# Fitting a minibinder to Transportin-1

Target, a Transportin-1 sequence from Pentapetalae: MPAALYNSMDKYLQGLFVLANDPVAEVRKLVCAAFVQLTEVLPSSIEPHLRNVMEYMLQVNKDPDEEVALEACEFWSAYCDAQLPPDNLKELLPRLIPVLLSNMAYADDDESLLDAEVVFC

Starting binder, 77 residues: MELIELFRRLLEEFAEENGDPASGKNRSKSARRAKKFLDVLSKLLEFAEDDEELLEEFKEAVKMKKKRRKRRRKKKK

The predicted pose of the binder on its target:
Amino acid sequence: MPAALYNSMDKYLQGLFVLANDPVAEVRKLVCAAFVQLTEVLPSSIEPHLRNVMEYMLQVNKDPDEEVALEACEFWSAYCDAQLPPDNLKELLPRLIPVLLSNMAYADDDESLLDAEVVFC
Amino acid sequence: MELIELFRRLLEEFAEENGDPASGKNRSKSARRAKKFLDVLSKLLEFAEDDEELLEEFKEAVKMKKKRRKRRRKKKK
Repeated sequence: MPAALYNSMDKYLQGLFVLANDPVAEVRKLVCAAFVQLTEVLPSSIEPHLRNVMEYMLQVNKDPDEEVALEACEFWSAYCDAQLPPDNLKELLPRLIPVLLSNMAYADDDESLLDAEVVFC
Repeated sequence: MELIELFRRLLEEFAEENGDPASGKNRSKSARRAKKFLDVLSKLLEFAEDDEELLEEFKEAVKMKKKRRKRRRKKKK
């Protein structure tokens, strides 16, 4: 890979990580969408940072905004399809599965989610 | 695989309990979200199909979420 492309990608990813915890949900959702696209189109760009991205996406699955959490779900789907190393995902599965089950509970409890004051948010 | 299929059915039961269409106003969005998470969980289950320890962790996670869900419903009543 040309060094210029590698340096640009690294700076782009670093920018995504800076915006990853932005207080505005739309920003967090766009950051997640960017990671999803990179995983779909250029998984090699994600692979050097795979652990950090996976840890972040696990956190995003716990995001109180349902649309942000759904984007993290898209990332895991893209991961499965992208031929990225499966062992890293397997190690995370015990932590990921309960979180995804909670996301399904959000879909079931729309009225509870509208009550924004749920203690565990 | 019978174990994978059994676990897939447990996930479908969990989705039905949590993606109840009784709320008709949001039914299509709620069902679409639940289906998306179910599809991803199914893909992840296939990653674990060779690992019995990991499959047991899947099963336990589903049981724990169903148990916690029932406690929350009791408190609301």

The binder has three helices. Helix 2 lies along a largely hydrophobic target surface that includes Leu70, Cys73, Leu89, Leu93, Ile97 and Leu100, with salt bridges to the target's Glu66, Glu74 and Asp81. Helix 1 reaches the target's Met104, while helix 3 runs past the target's Pro94 and Leu101 toward an acidic loop carrying Asp108.

All structures and binding changes described here are computed predictions, not measurements. Each trial makes replacements in the parent, the best binder so far.

## Trial 1: Arg33Tyr + Val40Trp + Arg68Met + Arg73Lys

In helix 2, Arg33 forms a salt bridge with the target's Glu66, and Val40 rests against the target's Cys73 and Ser77. Arg68 and Arg73, in helix 3, have no consistent partners.

These replacements are expected to lower affinity, so the parent stays. The variant cannot be placed reliably. Lost charge pairing or crowding by tryptophan could contribute, but neither is tested alone.

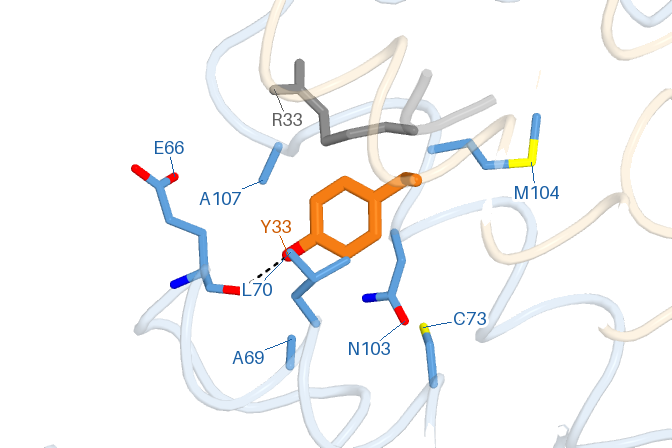
Arg33Tyr near target Glu66, Leu70 and Ala107, with the old side chain gray, the new one orange and target residues blue. In every panel, a dashed line is a polar contact in that particular model; the discussion ignores those that don't recur across predictions.

## Trial 2: Leu41Met + Leu44Tyr + Phe47Asp + Lys65Pro

Leu41, Leu44 and Phe47 of helix 2 cover a nonpolar stretch including target Leu89, Ile97 and Leu100. In helix 3, Lys65 hydrogen-bonds to target Ser102.

The modelled variant is seemingly a weaker binder and is set aside. Its placement is uncertain. Aspartate on a greasy surface and proline within a helix are both plausible costs.

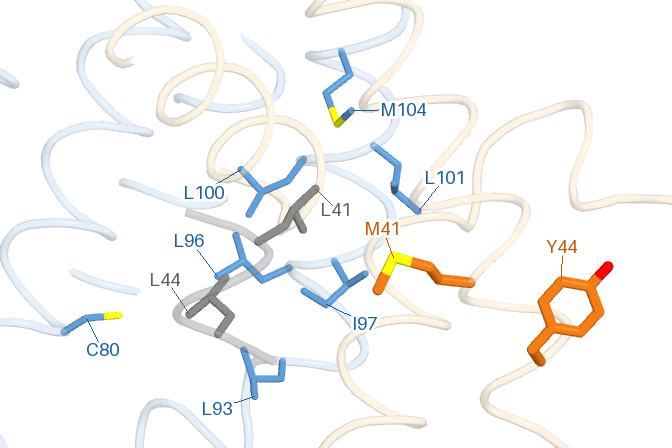
Leu44Tyr + Leu41Met, overlaid on the parent's pose, beside target Leu93, Ile97 and Leu100.

## Trial 3: Asn18Glu + Pro21Ala + Ser30Gln + Arg33Lys

In helix 1, Asn18 touches target Asp108 and Pro21 has no regular partner. In helix 2, Ser30 grazes target Ala107 and Arg33 pairs with target Glu66.

Relative to the parent, the set strengthens the predicted association and is carried forward. Glu18, Gln30 and Lys33 hydrogen-bond to the target backbone at Tyr106, Met104 and Asn103, respectively, and Lys33 keeps the salt bridge. The binder's Ala21 and Ala22 meet target Tyr106, and its Ala15 meets target Met104. A closer fit around this segment probably explains the gain, which belongs to the group as a whole.

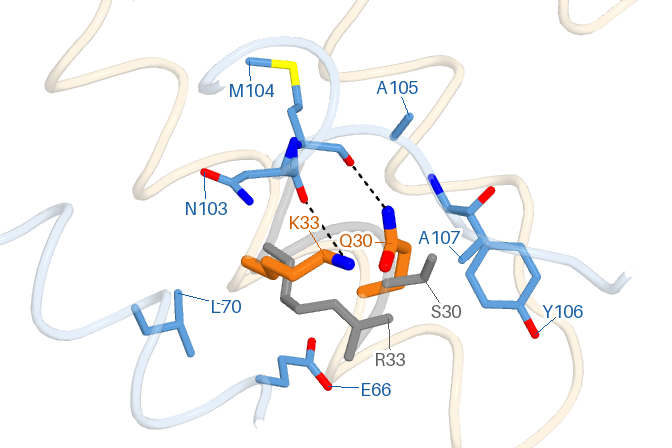
Arg33Lys + Ser30Gln beside target Glu66, Asn103, Met104 and Tyr106.

## Trial 4: Leu44His + Phe58Met

Leu44 of helix 2 nestles among target Cys80, Leu89, Leu93 and Leu96, while Phe58 of helix 3 lies against target Ile97.

With the parent as baseline, the pair sharply lowers computed affinity and is dropped. No dependable binding arrangement emerges. Polar histidine may suit the leucine-rich patch poorly, although losing the phenylalanine ring could also matter.

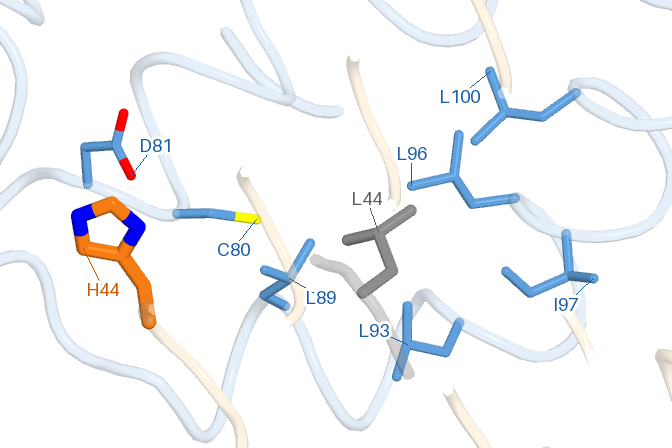
Leu44His, overlaid on the parent's pose, among target Cys80, Leu89, Leu93 and Leu96.

## Trial 5: Asp51Glu

Asp51 sits in the binder's loop between helices 2 and 3, without a consistent target contact.

This replacement is expected to reduce affinity, so aspartate stays. The longer glutamate just brushes target Lys90. Elsewhere, binder Leu41 gains contact with target Met104, and binder Lys65 loses packing against target Ser102. These small shifts do not clearly explain the loss.

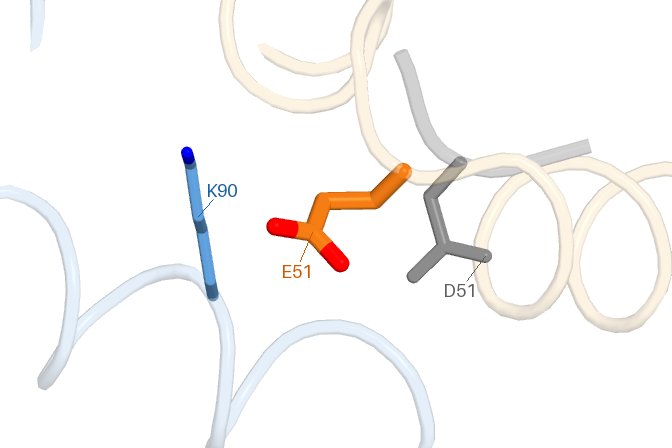
Asp51Glu beside target Lys90.

## Trial 6: Ala48Val + Ala61Met

Ala48 in helix 2 and Ala61 in helix 3 scarcely reach the target's Leu93 and Leu101, respectively.

Modelled with the target, the variant appears to bind more strongly and becomes the parent. Val48 meets target Lys90 and Leu93, and Met61 reaches target Pro98. Binder Phe58 gains target Pro94, though binder Leu54 loses its packing. The larger nonpolar side chains likely fill space that alanine leaves empty, but their separate contributions are unknown.

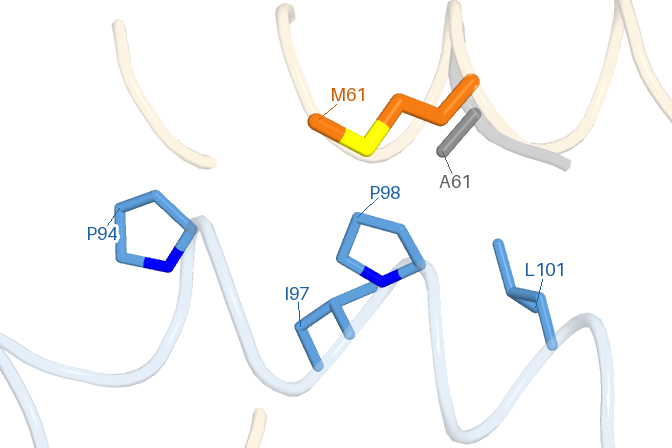
Ala61Met near target Pro94, Ile97, Pro98 and Leu101.

## Trial 7: Phe37Val

Phe37, in helix 2, spans the target's Leu70, Cys73, Leu100, Asn103 and Met104.

The predicted association is about the same as the parent's, and the replacement is not adopted. Valine gives up target Leu70 and Cys73 but keeps the rest, while binder Leu38 gains target Met104. The ring's extra reach seems dispensable.

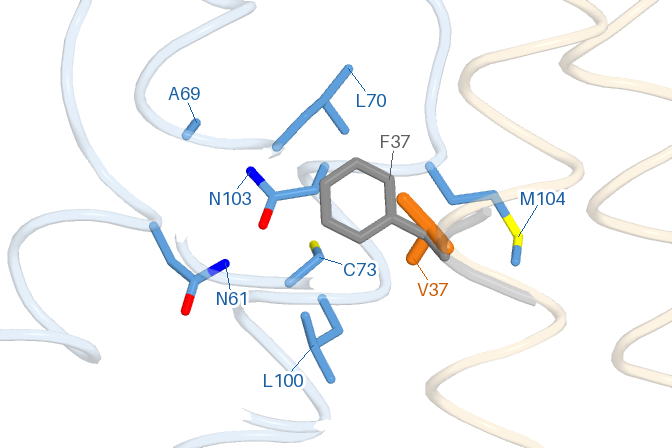
Phe37Val among target Leu70, Cys73, Leu100, Asn103 and Met104.

## Trial 8: Arg69Val

Arg69, in helix 3, forms a salt bridge with target Asp108 and a hydrogen bond to the backbone of target Tyr106.

Against the parent, the replacement raises computed affinity and is kept. Valine only skims target Ala105, but binder Arg73 takes over the backbone bond, giving up its own salt bridge, and binder Met61 gains target Ile97. The benefit may come from neighbors settling differently, so an apparently useful salt bridge need not be the best use of a position.

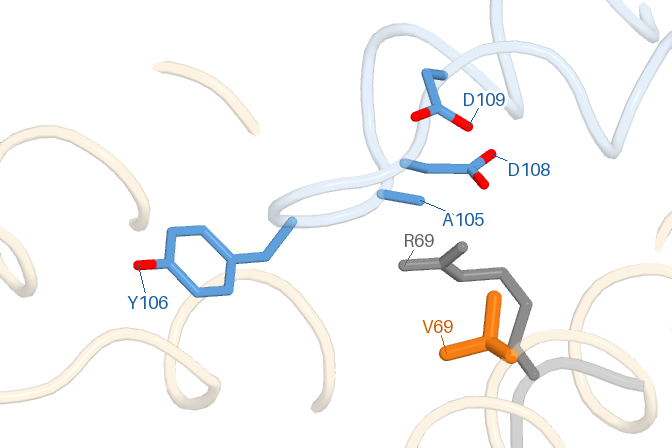
Arg69Val near target Ala105, Tyr106, Asp108 and Asp109.

## Trial 9: Gln30Leu + Leu41Arg

Both positions are in helix 2. Gln30 hydrogen-bonds to the backbone of target Met104, and Leu41 lies against target Ile97 and Leu100.

The pair is expected to lower affinity greatly and is discarded. The binder's position becomes uncertain. Leucine's side chain cannot make glutamine's hydrogen bond, and arginine brings charge to a hydrophobic patch, so either could be responsible.

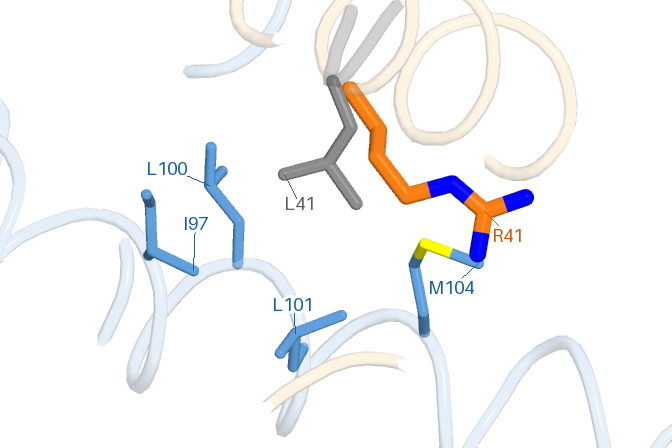
Leu41Arg near target Ile97, Leu100, Leu101 and Met104.

## Trial 10: Glu18Ile + Val48Met

Glu18 of helix 1 touches target Ala105 and bonds to the backbone of target Tyr106. Val48 of helix 2 leans on target Lys90.

The modelled variant looks a much weaker binder, and the parent stands. Ile18 contacts target Met104 and Ala105 without the hydrogen bond, while Met48 moves onto target Leu93 and Ile97. Binder Gln30 also loses its backbone bond. The new hydrophobic contacts apparently fail to compensate for the disrupted polar network.

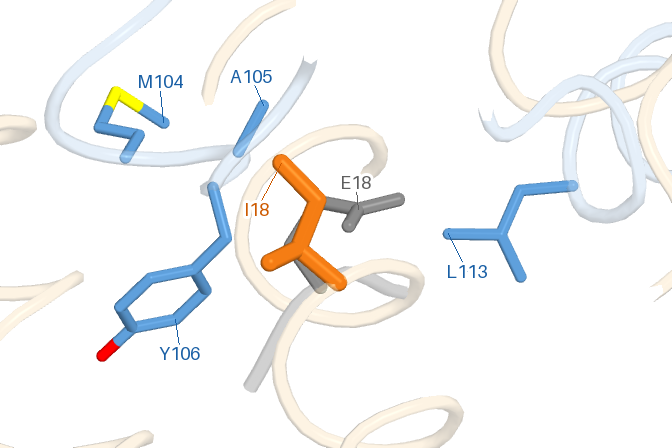
Glu18Ile, with the parent overlaid on the new pose, near target Met104, Ala105 and Tyr106.

## Trial 11: Lys29Ile + Lys33Tyr

These lysines of helix 2 both form salt bridges with target Glu66.

Relative to the parent, the pair greatly weakens the predicted association and is rejected. Ile29 finds no lasting partner, and Tyr33 rests against target Glu66 and Leu70 without pairing charges. Binder Gln30 loses its backbone bond as well. Removing positive charge beside the target's glutamate is a likely cost.

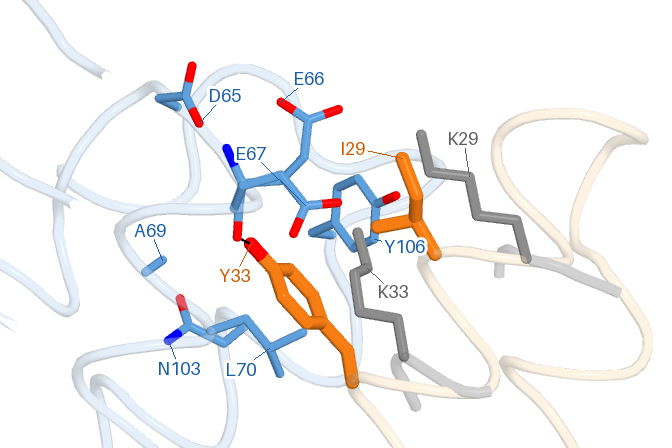
Lys33Tyr + Lys29Ile near target Asp65, Glu66, Glu67 and Leu70.

## Trial 12: Ala15Ile + Val48Asp

Ala15 of helix 1 sits against target Met104, and Val48 of helix 2 against target Lys90.

With the parent as baseline, computed affinity falls steeply, so neither replacement is kept. The binder shifts: Ile15 has no stable contact, and Glu18 loses its hold on target Ala105 and Tyr106. Asp48 touches target Lys90 and Leu93. Isoleucine may be too bulky for alanine's niche, or aspartate may be unfavorable beside leucine.

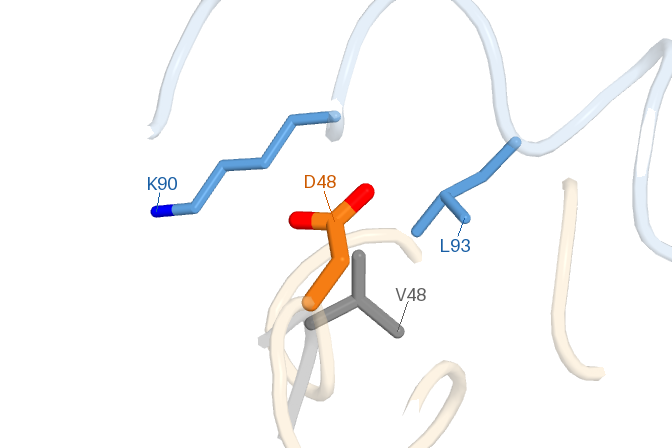
Val48Asp beside target Lys90 and Leu93.

## Trial 13: Leu38Ile + Asp51Glu + Arg68Gln + Arg72Pro

Leu38 of helix 2 grazes target Met104, and the loop's Asp51 now pairs with target Lys90. In helix 3, Arg68 has no regular partner, while Arg72 forms salt bridges with target Asp108 and Asp109.

The set is expected to cut affinity substantially and is not retained. Ile38 meets target Met104, Glu51 keeps the salt bridge, and Gln68 brushes target Asp108. Pro72 loses arginine's contacts and may disturb the helix. Asp51Glu, unfavorable alone in an earlier parent, may add to the loss.

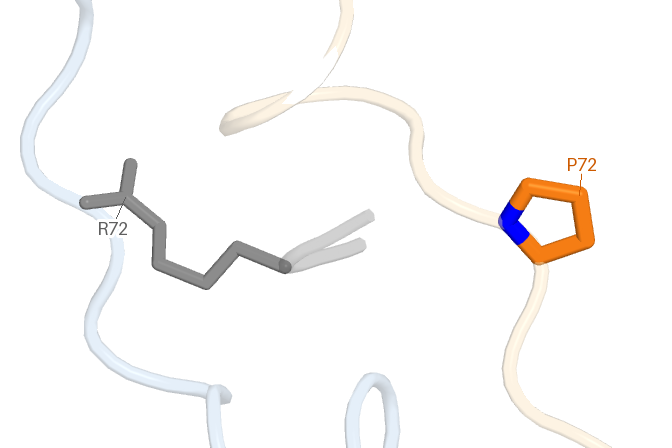
Arg72Pro, with the parent overlaid on the new pose and no target residue near enough to draw.

## Trial 14: Lys36Met + Phe47Gln

In helix 2, Lys36 touches target Leu70 and pairs with target Glu74. Phe47 covers target Cys80, Pro86 and Leu89.

The modelled variant seems about equal as a binder, so the parent remains. Met36 keeps only target Leu70, and Gln47 only target Leu89. Neither the salt bridge nor the ring appears essential, although opposing effects could be cancelling.

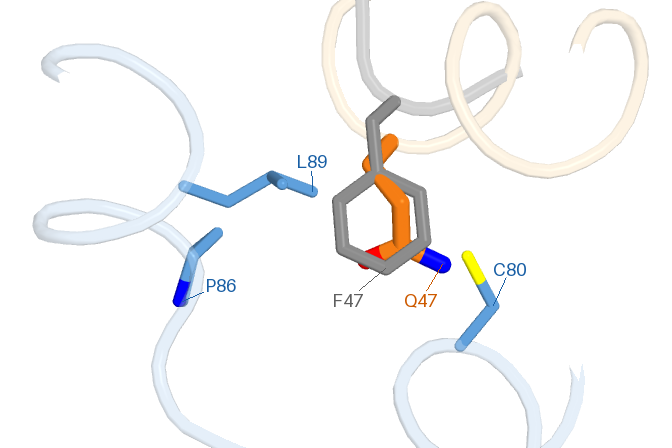
Phe47Gln beside target Cys80, Pro86 and Leu89.

## Trial 15: Phe37Val + Lys75Ala

Phe37 of helix 2 still spans target Leu70, Cys73, Leu100, Asn103 and Met104. Lys75, near the end of helix 3, has no consistent target contact.

Relative to the parent, the pair strengthens the predicted association and is carried forward. Val37 again retains target Leu100, Asn103 and Met104, and Ala75 has no regular partner, so the contacts do not explain the gain. Since Phe37Val alone is roughly neutral in trial 7, the difference may reflect Lys75Ala, the parent's acquisition of Val69, or a combination.

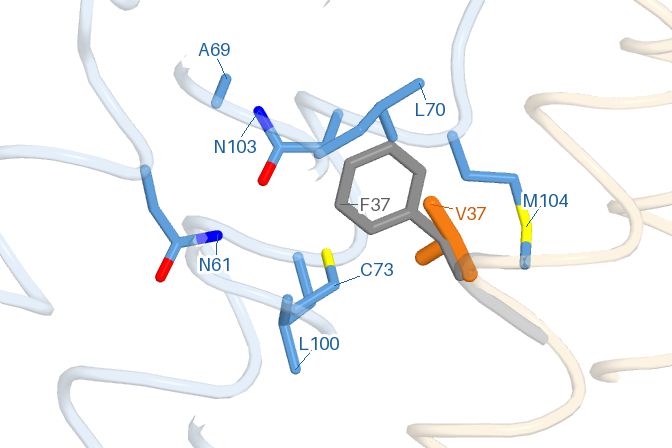
Phe37Val beside target Leu70, Cys73, Leu100, Asn103 and Met104.

## Trial 16: Phe47Ala + Lys65Ala

Phe47 of helix 2 covers target Cys80, Pro86 and Leu89. Lys65 of helix 3 lies along target Leu101 and Ser102 and pairs with target Asp108.

Compared with the parent, the pair lowers computed affinity and is dropped. Ala47 hardly reaches target Leu89, and Ala65 keeps only target Leu101. Binder Phe58 also loses some packing. Reduced coverage and the missing salt bridge are plausible causes.

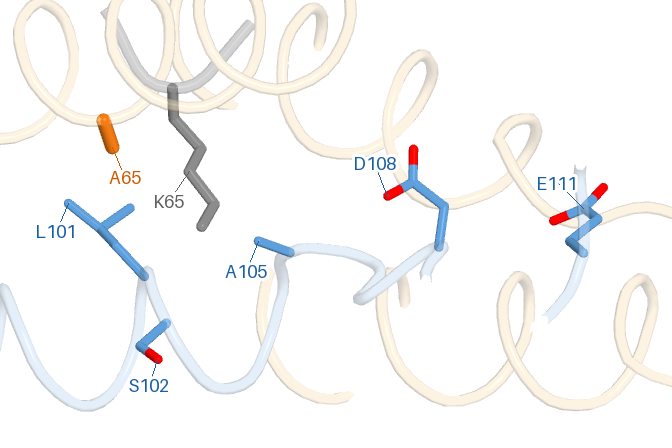
Lys65Ala near target Leu101, Ser102 and Asp108.

## Trial 17: Leu38Tyr

Leu38, in helix 2, makes only glancing contact with target Met104.

The replacement is expected to leave affinity essentially intact, and leucine stays. Tyrosine makes the same marginal contact, suggesting that extra bulk here adds little to the interface.

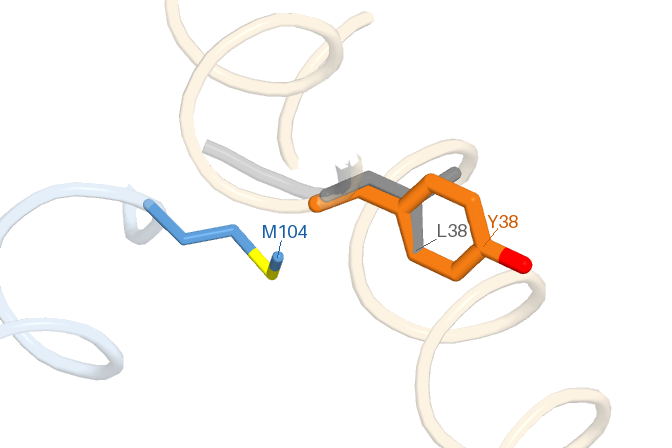
Leu38Tyr beside target Met104.

## Trial 18: Phe14Ser

Phe14, in helix 1, presses against the target's Leu101 and Met104.

The modelled variant is seemingly a far weaker binder and is discarded. It has no reliable placement on the target. Small, polar serine probably cannot replace the ring's hydrophobic packing, and here the loss can be assigned to a single replacement.

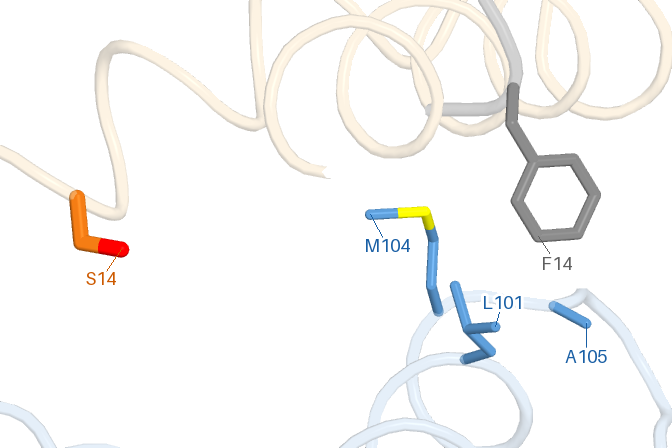
Phe14Ser, overlaid on the parent's pose, near target Leu101, Met104 and Ala105.

## Trial 19: Ala15Arg + Lys36Arg

Ala15 of helix 1 touches target Met104, and Lys36 of helix 2 pairs with target Glu74.

Relative to the parent, the pair severely weakens the predicted association and is not kept. The complex cannot be modelled with confidence. Lys36Arg preserves charge, so crowding at position 15 is the likelier cause. That agrees with the Ala15Ile trial, though neither trial isolates this position.

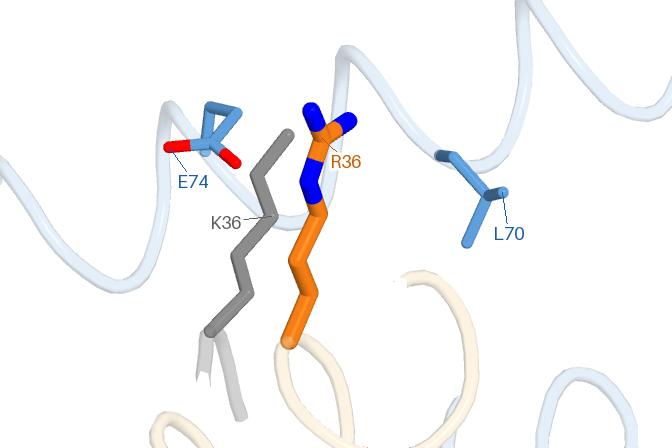
Lys36Arg beside target Leu70 and Glu74.

## The resulting design

The best design comes from trial 15 and carries Asn18Glu + Pro21Ala + Ser30Gln + Arg33Lys + Phe37Val + Ala48Val + Ala61Met + Arg69Val + Lys75Ala. Its predicted binding is far better than the starting design's, and its interface is modelled with confidence.

Final sequence: MELIELFRRLLEEFAEEEGDAASGKNRSKQARKAKKVLDVLSKLLEFVEDDEELLEEFKEMVKMKKKRVKRRRKAKK

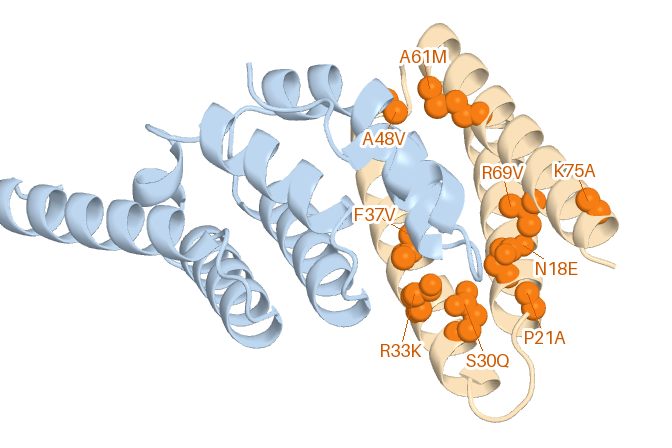
The whole final complex, with the target pale blue, the binder pale orange and side chains that differ from the start as orange spheres.

## What this target wants from a binder

The predictions favor nonpolar coverage of the target surface from Leu89 to Met104. The binder's Phe14 has the clearest individual support. Its Leu41, Leu44, Val48, Phe58 and Met61 extend that coverage, although their evidence comes from combined replacements. Valine is enough at binder position 37, and tyrosine adds nothing evident at 38.

Around target Asn103 to Tyr106, the predictions favor side chains that hydrogen-bond to the backbone, namely the binder's Glu18, Gln30 and Lys33, with small alanines nearby at 15, 21 and 22. They also favor lysines at binder positions 29 and 33, facing target Glu66. The best design further pairs binder Lys43 with target Asp81, binder Asp51 with target Lys90, and binder Lys65 and Arg72 with target Asp108. Salt bridges are not uniformly valuable, however: valine outperforms arginine at binder position 69.

The predictions argue directly against serine at binder position 14 and glutamate at 51. With less certainty about individual causes, they also discourage bulk at 15, charged or polar groups at 41 and 44, methionine or aspartate at 48, proline in helix 3, and hydrophobic replacements that erase the polar contacts at 18, 30 and 33.